Changing a nanobody against a VRR-NUC domain protein

The target is a VRR-NUC domain-containing protein from Fengtaivirus: MKEYTDPNPLERDFQAWLIKYAKRRGWLAQKLVSQSANGWPDVLLLRAGRVILIEAKTPLGELSGNQRIRHREILAHGGEVYCFNHDDRVAVMRLLH

The starting nanobody, numbered sequentially along its chain, is: QVQLQESGGGLVQPGGSLRLSCAASGDISSILQLGWYRQSPGKQRELVATITLLSSKDHVYSVKGRFTISRENAKNAWYLQMNSLKPEDTGVYYCHARLAGGRQSWGQGTQVTVSS

The two are predicted to dock like this:
């Protein structure tokens, strides 16, 4: 049972909100299972041919070295990736409008 | 629409420094991500540095430690500080913005030439 032992409840709650909001706005939303812990973002969003990758963090959370490498690779290939925390809901709503 | 204009390019000796500037006009409030790319002769355009704008924290990515991206909110401008320049840094440098809705805006480019 995963009760209050999760060290990042704000991050998990934000991710759940993000997925619900994205679905309400017509996005296909998929959590990416971290099988290798190789820095891939937490959530993939797809709508009308647009793919967005989103890393969900607490306000104090930093990207790991692997996450920074992966974000740079995504950007270098023309991909769209963002790192948001629960204080960024307005920015998320602008992005996914 | 957002219009971007680069400045600050030029000829510099190896080991020198340059500061590139990007001035943005138009629908500035729609910018979610800004940055710099470069293209060397015969090569593909590649990422140099980017800032993702967030209400609580900007997220900065830079490919090289010699290059630093920064922004100046009051002037709707961002900069690329390039130190310890090498001949391999020669190329056309483009400022870049990604807008709400996913559209991208590019400047016309500024030439940087590092020559001994």
């Amino acid at each position: 049972m995963k009760e209050y032992t999760d060290p990042n409840p704000l991050e998990r709650d934000f991710q759940a909100w993000l997925i619900k909001y994205a679905k309400r706005r017509g996005w296909l939303a998929q959590k990416l299972v971290s099988q290798s812990a190789n820095g891939w973002p937490d959530v993939l969003l797809l709508r009308a041919g647009r793919v967005i990758l989103i890393e969900a963090k607490t306000p104090l959370g930093e990207l790991s070295g692997n996450q920074r490498i992966r974000h740079r690779e995504i950007l270098a290939h023309g991909g769209e990736v963002y790192c948001f925390n629960h204080d960024d809901r307005v920015a998320v709503m602008r992005l996914l409008h | 629409q957002v219009q971007l204009q680069e400045s600050g390019g030029g000829l510099v000796q190896p080991g020198g420094s340059l500061r590139l500037s990007c001035a943005a006009s138009g629908d500035i409030s729609s910018i979610l991500q800004l940055g710099w790319y470069r293209q060397s002769p015969g090569k593909q355009r590649e990422l140099v540095a980017t800032i993702t704008l967030l209400s609580s924290k900007d997220h900065v990515y830079s490919v090289k430690g010699r290059f630093t991206i920064s922004r100046e909110n009051a002037k709707n401008a961002w900069y690329l500080q390039m130190n310890s320049l090498k001949p391999e840094d020669t190329g056309v440098y483009y400022c870049h913005a990604r807008l709400a809705g996913g559209r991208q805006s590019w400047g016309q480019g500024t030439q940087v030439t590092v020559s001994s």

All structures and shifts in binding described here are computed predictions, unconfirmed by measurement.

What does S55G do? In the nanobody's second binding loop, CDR2, S55 only grazes the target's D87 and D88. The change is predicted to diminish binding sharply, and no reliable bound arrangement emerges. Such faint contacts do not explain the loss, though glycine may make the loop too flexible.

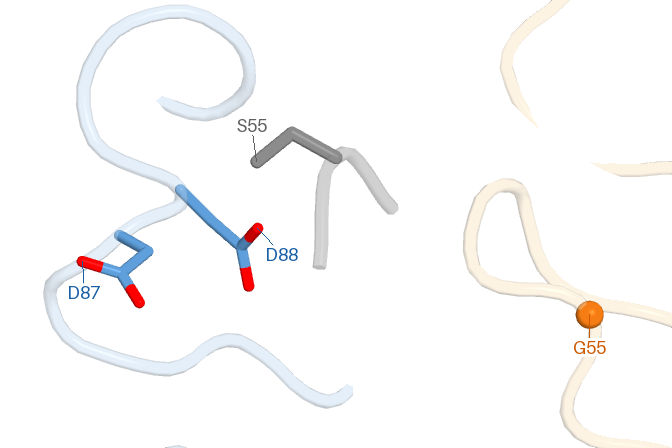
S55G laid onto the earlier design's pose, with the old side chain gray, the new residue orange and target D87 and D88 blue. The close-ups each come from a single predicted structure, whose polar contacts are dashed; only those that persist from model to model count as bonds in the text.

How does G102K fare? G102, in CDR3, lightly brushes the target's R50 and E80. This variant is expected to be a weaker binder than the start. Its placement is uncertain, but the loop may need glycine's small size or backbone freedom.

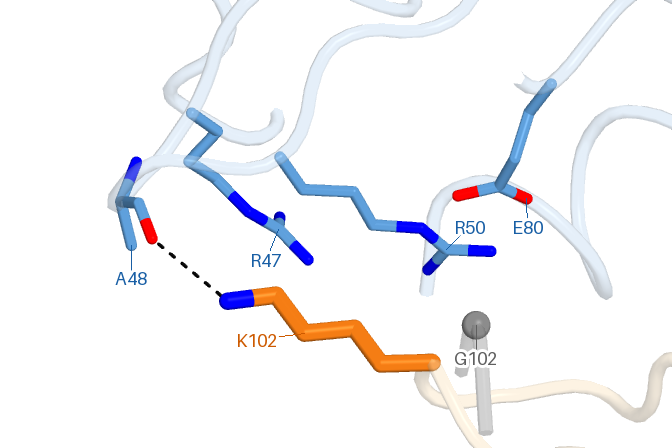
G102K with target R47, A48, R50 and E80.

What about Q33Y+R98K+G102D? Q33 in CDR1 hydrogen-bonds to the backbone of target V81 and rests on Y82, while R98 in CDR3 lies against target E80, which G102 grazes. The set is expected to reduce affinity. It yields no dependable complex, and no single change can be blamed.

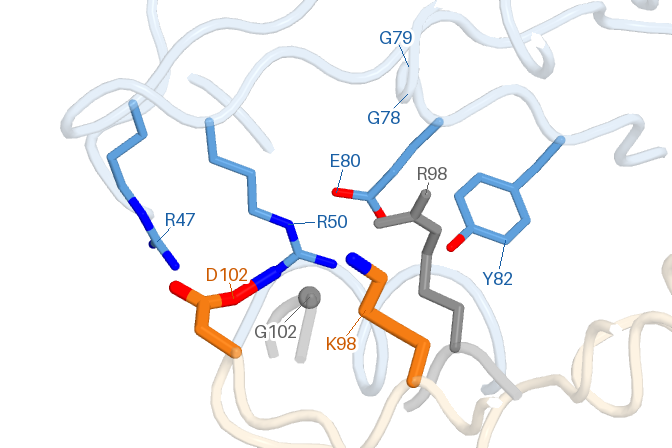
R98K and G102D with target R47, R50, E80 and Y82.

And S55R+R98K+G102D? The same CDR3 changes near target E80 now accompany a replacement of the serine beside target D87 and D88. The variant is expected to be a much weaker binder. Arginine might seem suited to those acidic neighbours, but there is no trustworthy structure to show what it does.

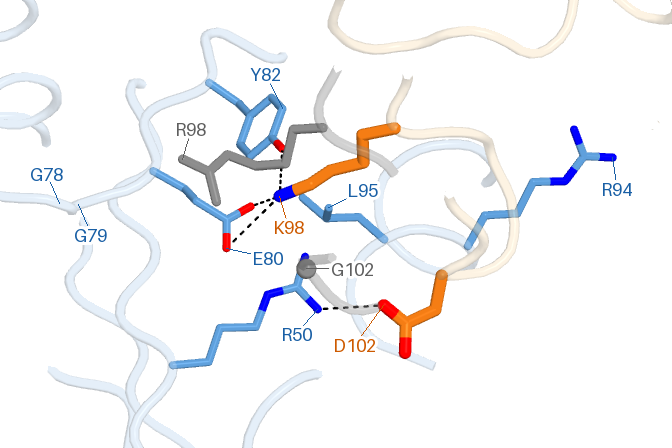
R98K and G102D with target R50, E80, Y82 and R94.

What happens with R98Y alone? This replaces the arginine lying against target E80. It is predicted to diminish binding greatly, leaving the nanobody without a convincing position. Tyrosine has no positive charge, so lost attraction to the glutamate is a plausible cause.

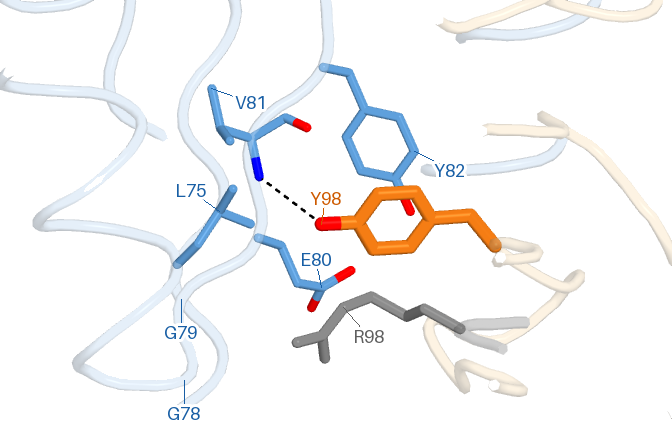
R98Y with target L75, E80, V81 and Y82.

How does S55K compare? The serine at the edge of target D87 and D88 becomes a lysine. Predicted affinity is about the same, and the start remains the running best. The lysine only skims D88, while the nanobody's L32, S56 and H59 gain contact with target Y82, D87 and L63, respectively. A long, positive side chain appears tolerated here without being useful.

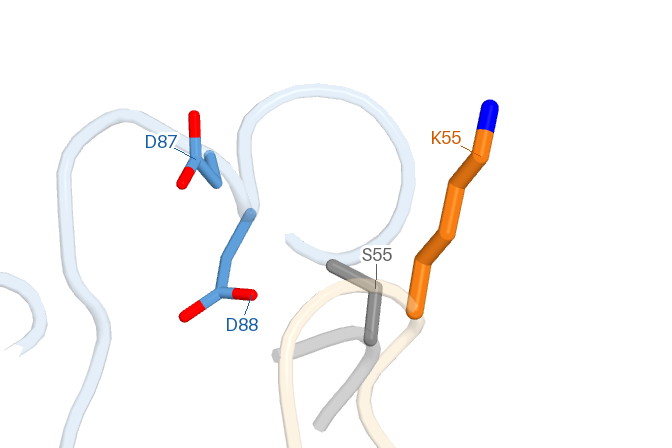
S55K with target D87 and D88.

What comes of Q33V+S55G+R98Q? The old residues meet the target at V81 and Y82, faintly at D87 and D88, and at E80, respectively. The combination is expected to reduce affinity severely, and no reliable complex results. S55G was already unfavorable alone, and removing the charge at 98 may add to that.

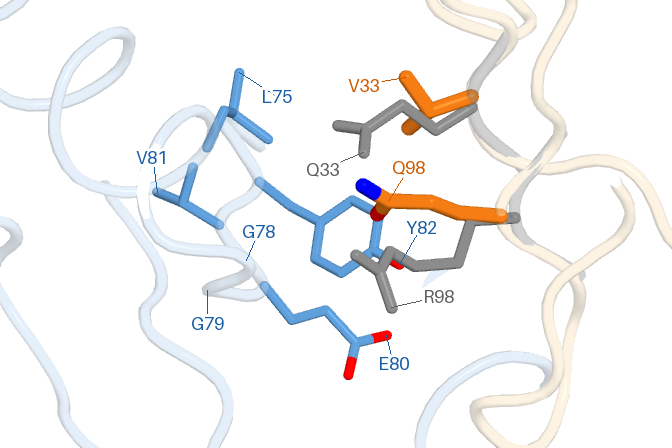
R98Q and Q33V laid onto the earlier design's pose, with target E80, V81 and Y82.

What does L32F do? L32, in CDR1, scarcely reaches the target's Y82, R94 and L95. The change is expected to enhance affinity, and the variant becomes the running best. Phenylalanine nestles against target Y82, F84, A91 and L95, suggesting that its larger ring fills a hydrophobic patch that leucine could not. Elsewhere, the nanobody's S55 meets target V90 and its A100 backbone hydrogen-bonds to target R50, while Q33 loses its hydrogen bond and L47 leaves target R72.

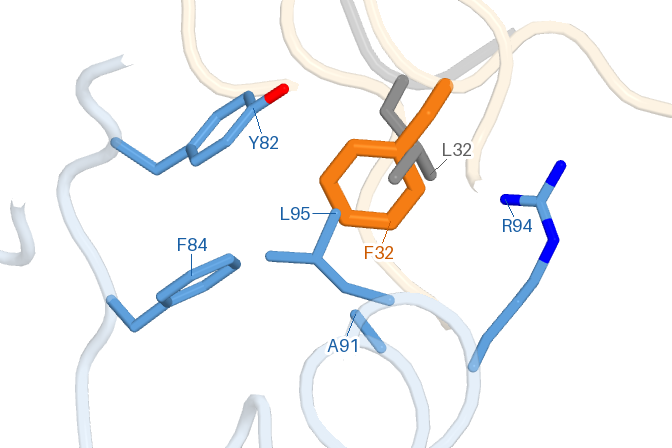
L32F with target Y82, F84, A91, R94 and L95.

From there, what about F32L+R98K+G101Q? F32 occupies the hydrophobic patch, R98 forms a salt bridge with target E80, and the backbone of G101 in CDR3 hydrogen-bonds to target R50. The variant is expected to be a far weaker binder and cannot be placed with confidence. Giving up the ring probably contributes, but the changes are not separated here.

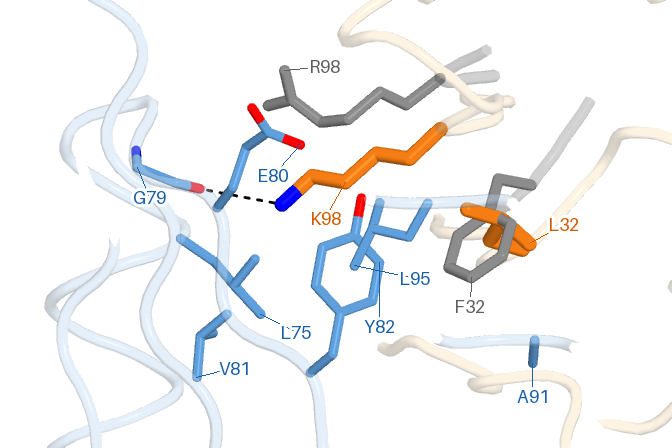
F32L and R98K with target E80, Y82, A91 and L95.

How does S55T+R98M+G102P fare? S55 rests on target V90, R98 pairs with target E80, and G102 brushes target R50 and E80. The set is predicted to diminish binding steeply, with no credible bound structure. Methionine cannot make the salt bridge and proline restricts the backbone, so either could be involved, as could the threonine.

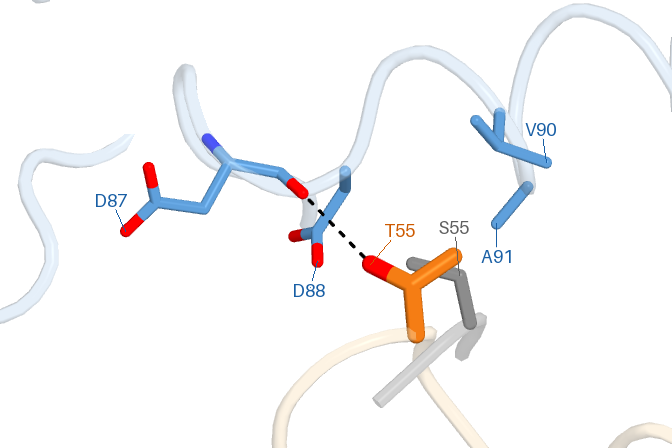
S55T with target D87, D88, V90 and A91.

What does K57R bring? K57, in CDR2, makes only glancing contact with target N85. The change is predicted to boost binding and joins F32 in the running best. Arginine forms a salt bridge with target D88, perhaps because its broad charged tip reaches where lysine's does not. The nanobody's H59 also gains contact with target C83, while S55 leaves target V90.

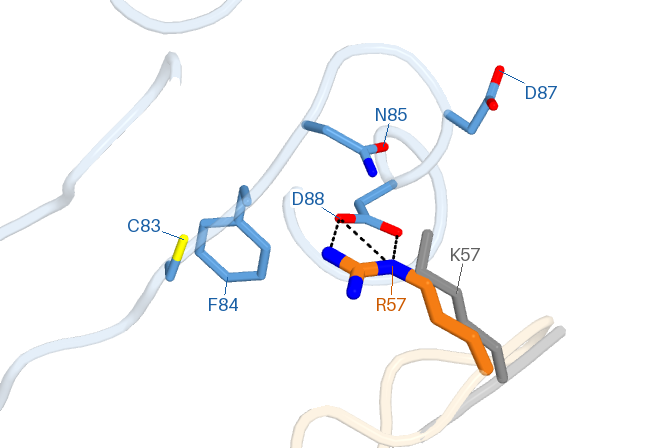
K57R with target C83, F84, N85, D87 and D88.

Does L54I make a difference? L54, in CDR2, sits against target F84, D88 and A91. The change is expected to reduce affinity. Isoleucine trades A91 for Y82, the nanobody's Y61 shifts from target R68 to R72, its Q33 leaves Y82, and R57 loses the salt bridge. Branching closer to the backbone may nudge the interface, though which shift matters is unclear.

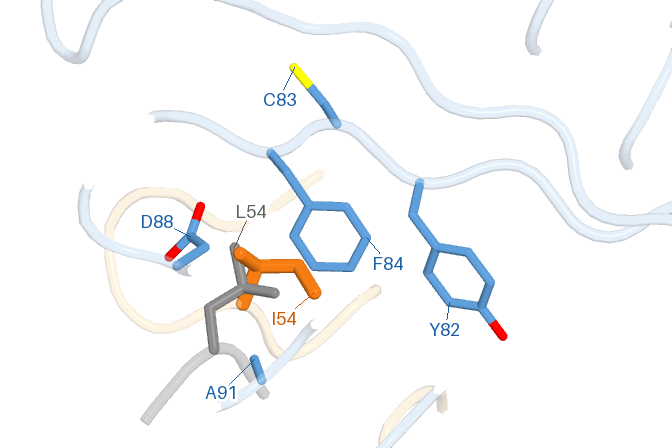
L54I with target Y82, F84, D88 and A91.

What about L53H+L54P+G101A? In CDR2, L53 grazes target R94 and L54 lies on target F84, D88 and A91, while G101 bonds through its backbone to target R50. The variant is expected to be a stronger binder, and all three changes enter the running best.

Neither H53 nor P54 holds a steady target contact, and A101 keeps the backbone bond. In the framework, L47 gains contact with target A76, the V60 backbone hydrogen-bonds to target R68, and Y61 hydrogen-bonds to target H71. Meanwhile F32 leaves target F84, Q33 leaves target Y82, and the R57 salt bridge disappears. A reshaped CDR2 may seat the framework better, but the credit belongs to the set.

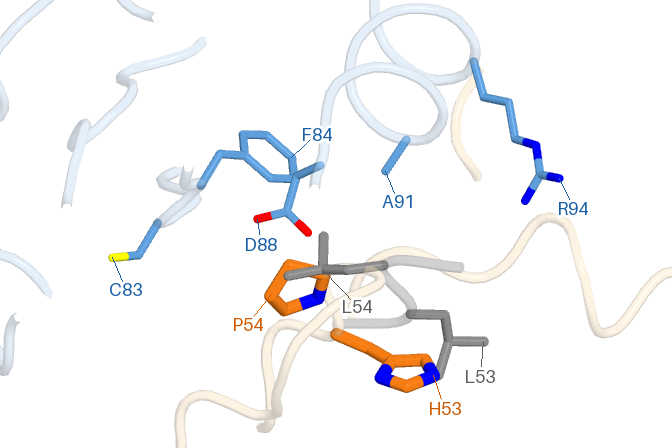
L54P and L53H with target F84, D88, A91 and R94.

What if A101G restores the glycine? A101 hydrogen-bonds through its backbone to target R50. Predicted binding is essentially unchanged, so the running best keeps alanine. Glycine makes the same bond, and the nanobody's H59 picks up target L63. The methyl group seems dispensable, which points to the CDR2 pair as the source of the previous gain.

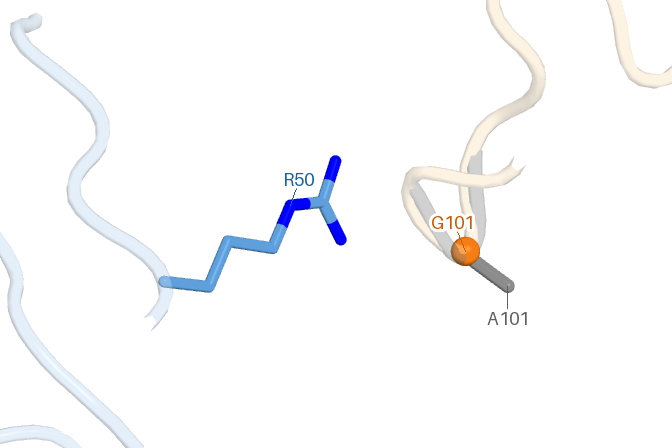
A101G with target R50.

How does S29F fare? S29, in CDR1, initially made a backbone hydrogen bond to target R94 but has no lasting contact in the running best. The change is expected to reduce affinity drastically, and the complex becomes uncertain. Contacts offer no explanation, although a bulky ring could disturb the loop carrying F32.

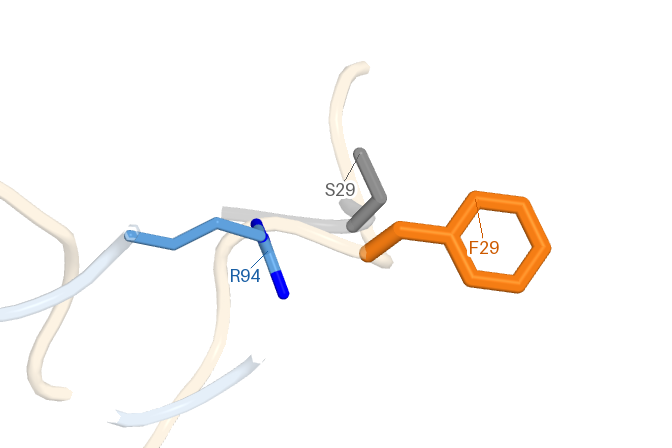
S29F with target R94.

What happens with A101W? The alanine whose backbone bonds to target R50 becomes the largest amino acid. This variant is expected to be a much weaker binder. Tryptophan leans on target H97, but the backbone bonds from nanobody positions 60, 100 and 101 vanish, along with L47's contact with target A76. Since glycine and alanine both fit, bulk is the likely problem.

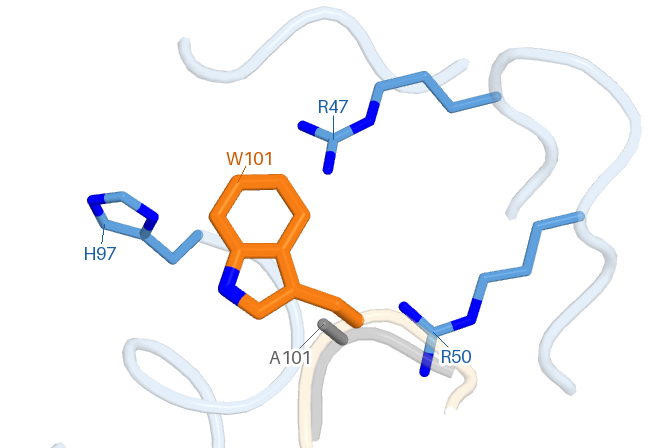
A101W with target R47, R50 and H97.

And S56K? S56, in CDR2, has no persistent contact with the target. The change is predicted to diminish binding substantially. Lysine finds no steady partner either, and the nanobody's V63 replaces Y61 against target R72. That small exchange does not readily explain so large an effect.

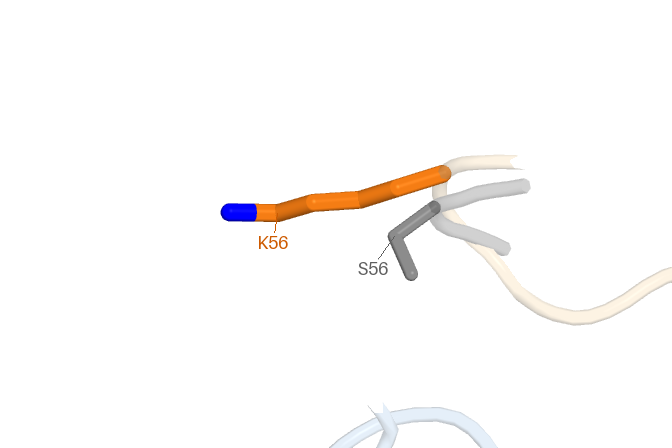
S56K, with the old binder laid onto the new pose and no target residue near enough to draw.

What does F32L do by itself? F32 lies against target Y82, A91, R94 and L95. The reversal is expected to reduce affinity greatly. Leucine retains only Y82, which the nanobody's P54 now also touches. This supports the inference that the larger ring is needed to span the patch.

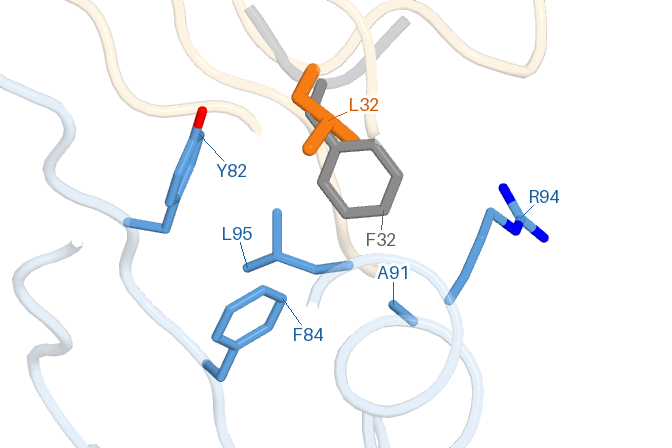
F32L with target Y82, F84, A91, R94 and L95.

The overall best design carries L32F+L53H+L54P+K57R+G101A. Its interface is modelled with confidence, and it is expected to be a far stronger binder than the start. Its sequence is: QVQLQESGGGLVQPGGSLRLSCAASGDISSIFQLGWYRQSPGKQRELVATITHPSSRDHVYSVKGRFTISRENAKNAWYLQMNSLKPEDTGVYYCHARLAAGRQSWGQGTQVTVSS

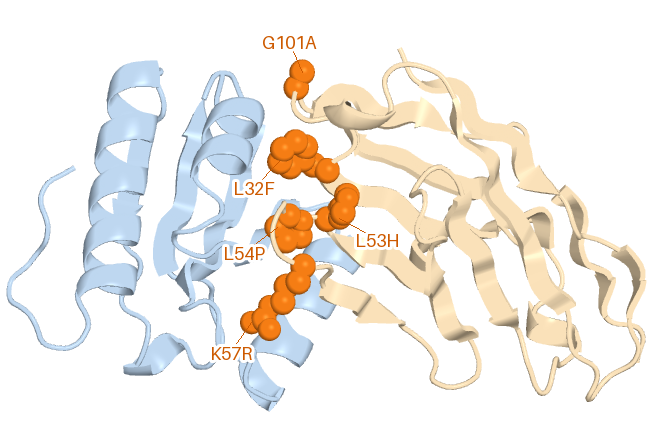
The final complex, with the target pale blue, the binder pale orange and side chains that differ from the start as orange spheres.

For this target, the predictions favor phenylalanine at binder position 32, covering target Y82, A91, R94 and L95, and arginine at 98, paired with target E80. They favor a small residue at 101, where the CDR3 backbone bonds to target R50. Arginine is preferred to lysine at 57, although its partner shifts from target D88 to the backbone of target P59 in the final design.

The framework also carries the modelled interface. The binder's aromatic Y61 lies among target L63, H71, R72 and L75, its hydrophobic L47 covers target L75 and A76, and its V60 backbone bonds to target R68. In CDR2, T50, T52 and H59 meet target L75, Y82 and C83, respectively. None of these positions was varied, so their ideal side chains are unknown.

The predictions argue against leucine at 32, tyrosine at 98, tryptophan at 101, lysine at 102 and isoleucine at 54. They also favor caution with small loop residues that seem idle, since S29F, S55G and S56K each carry a large predicted cost despite replacing a residue with little or no target contact.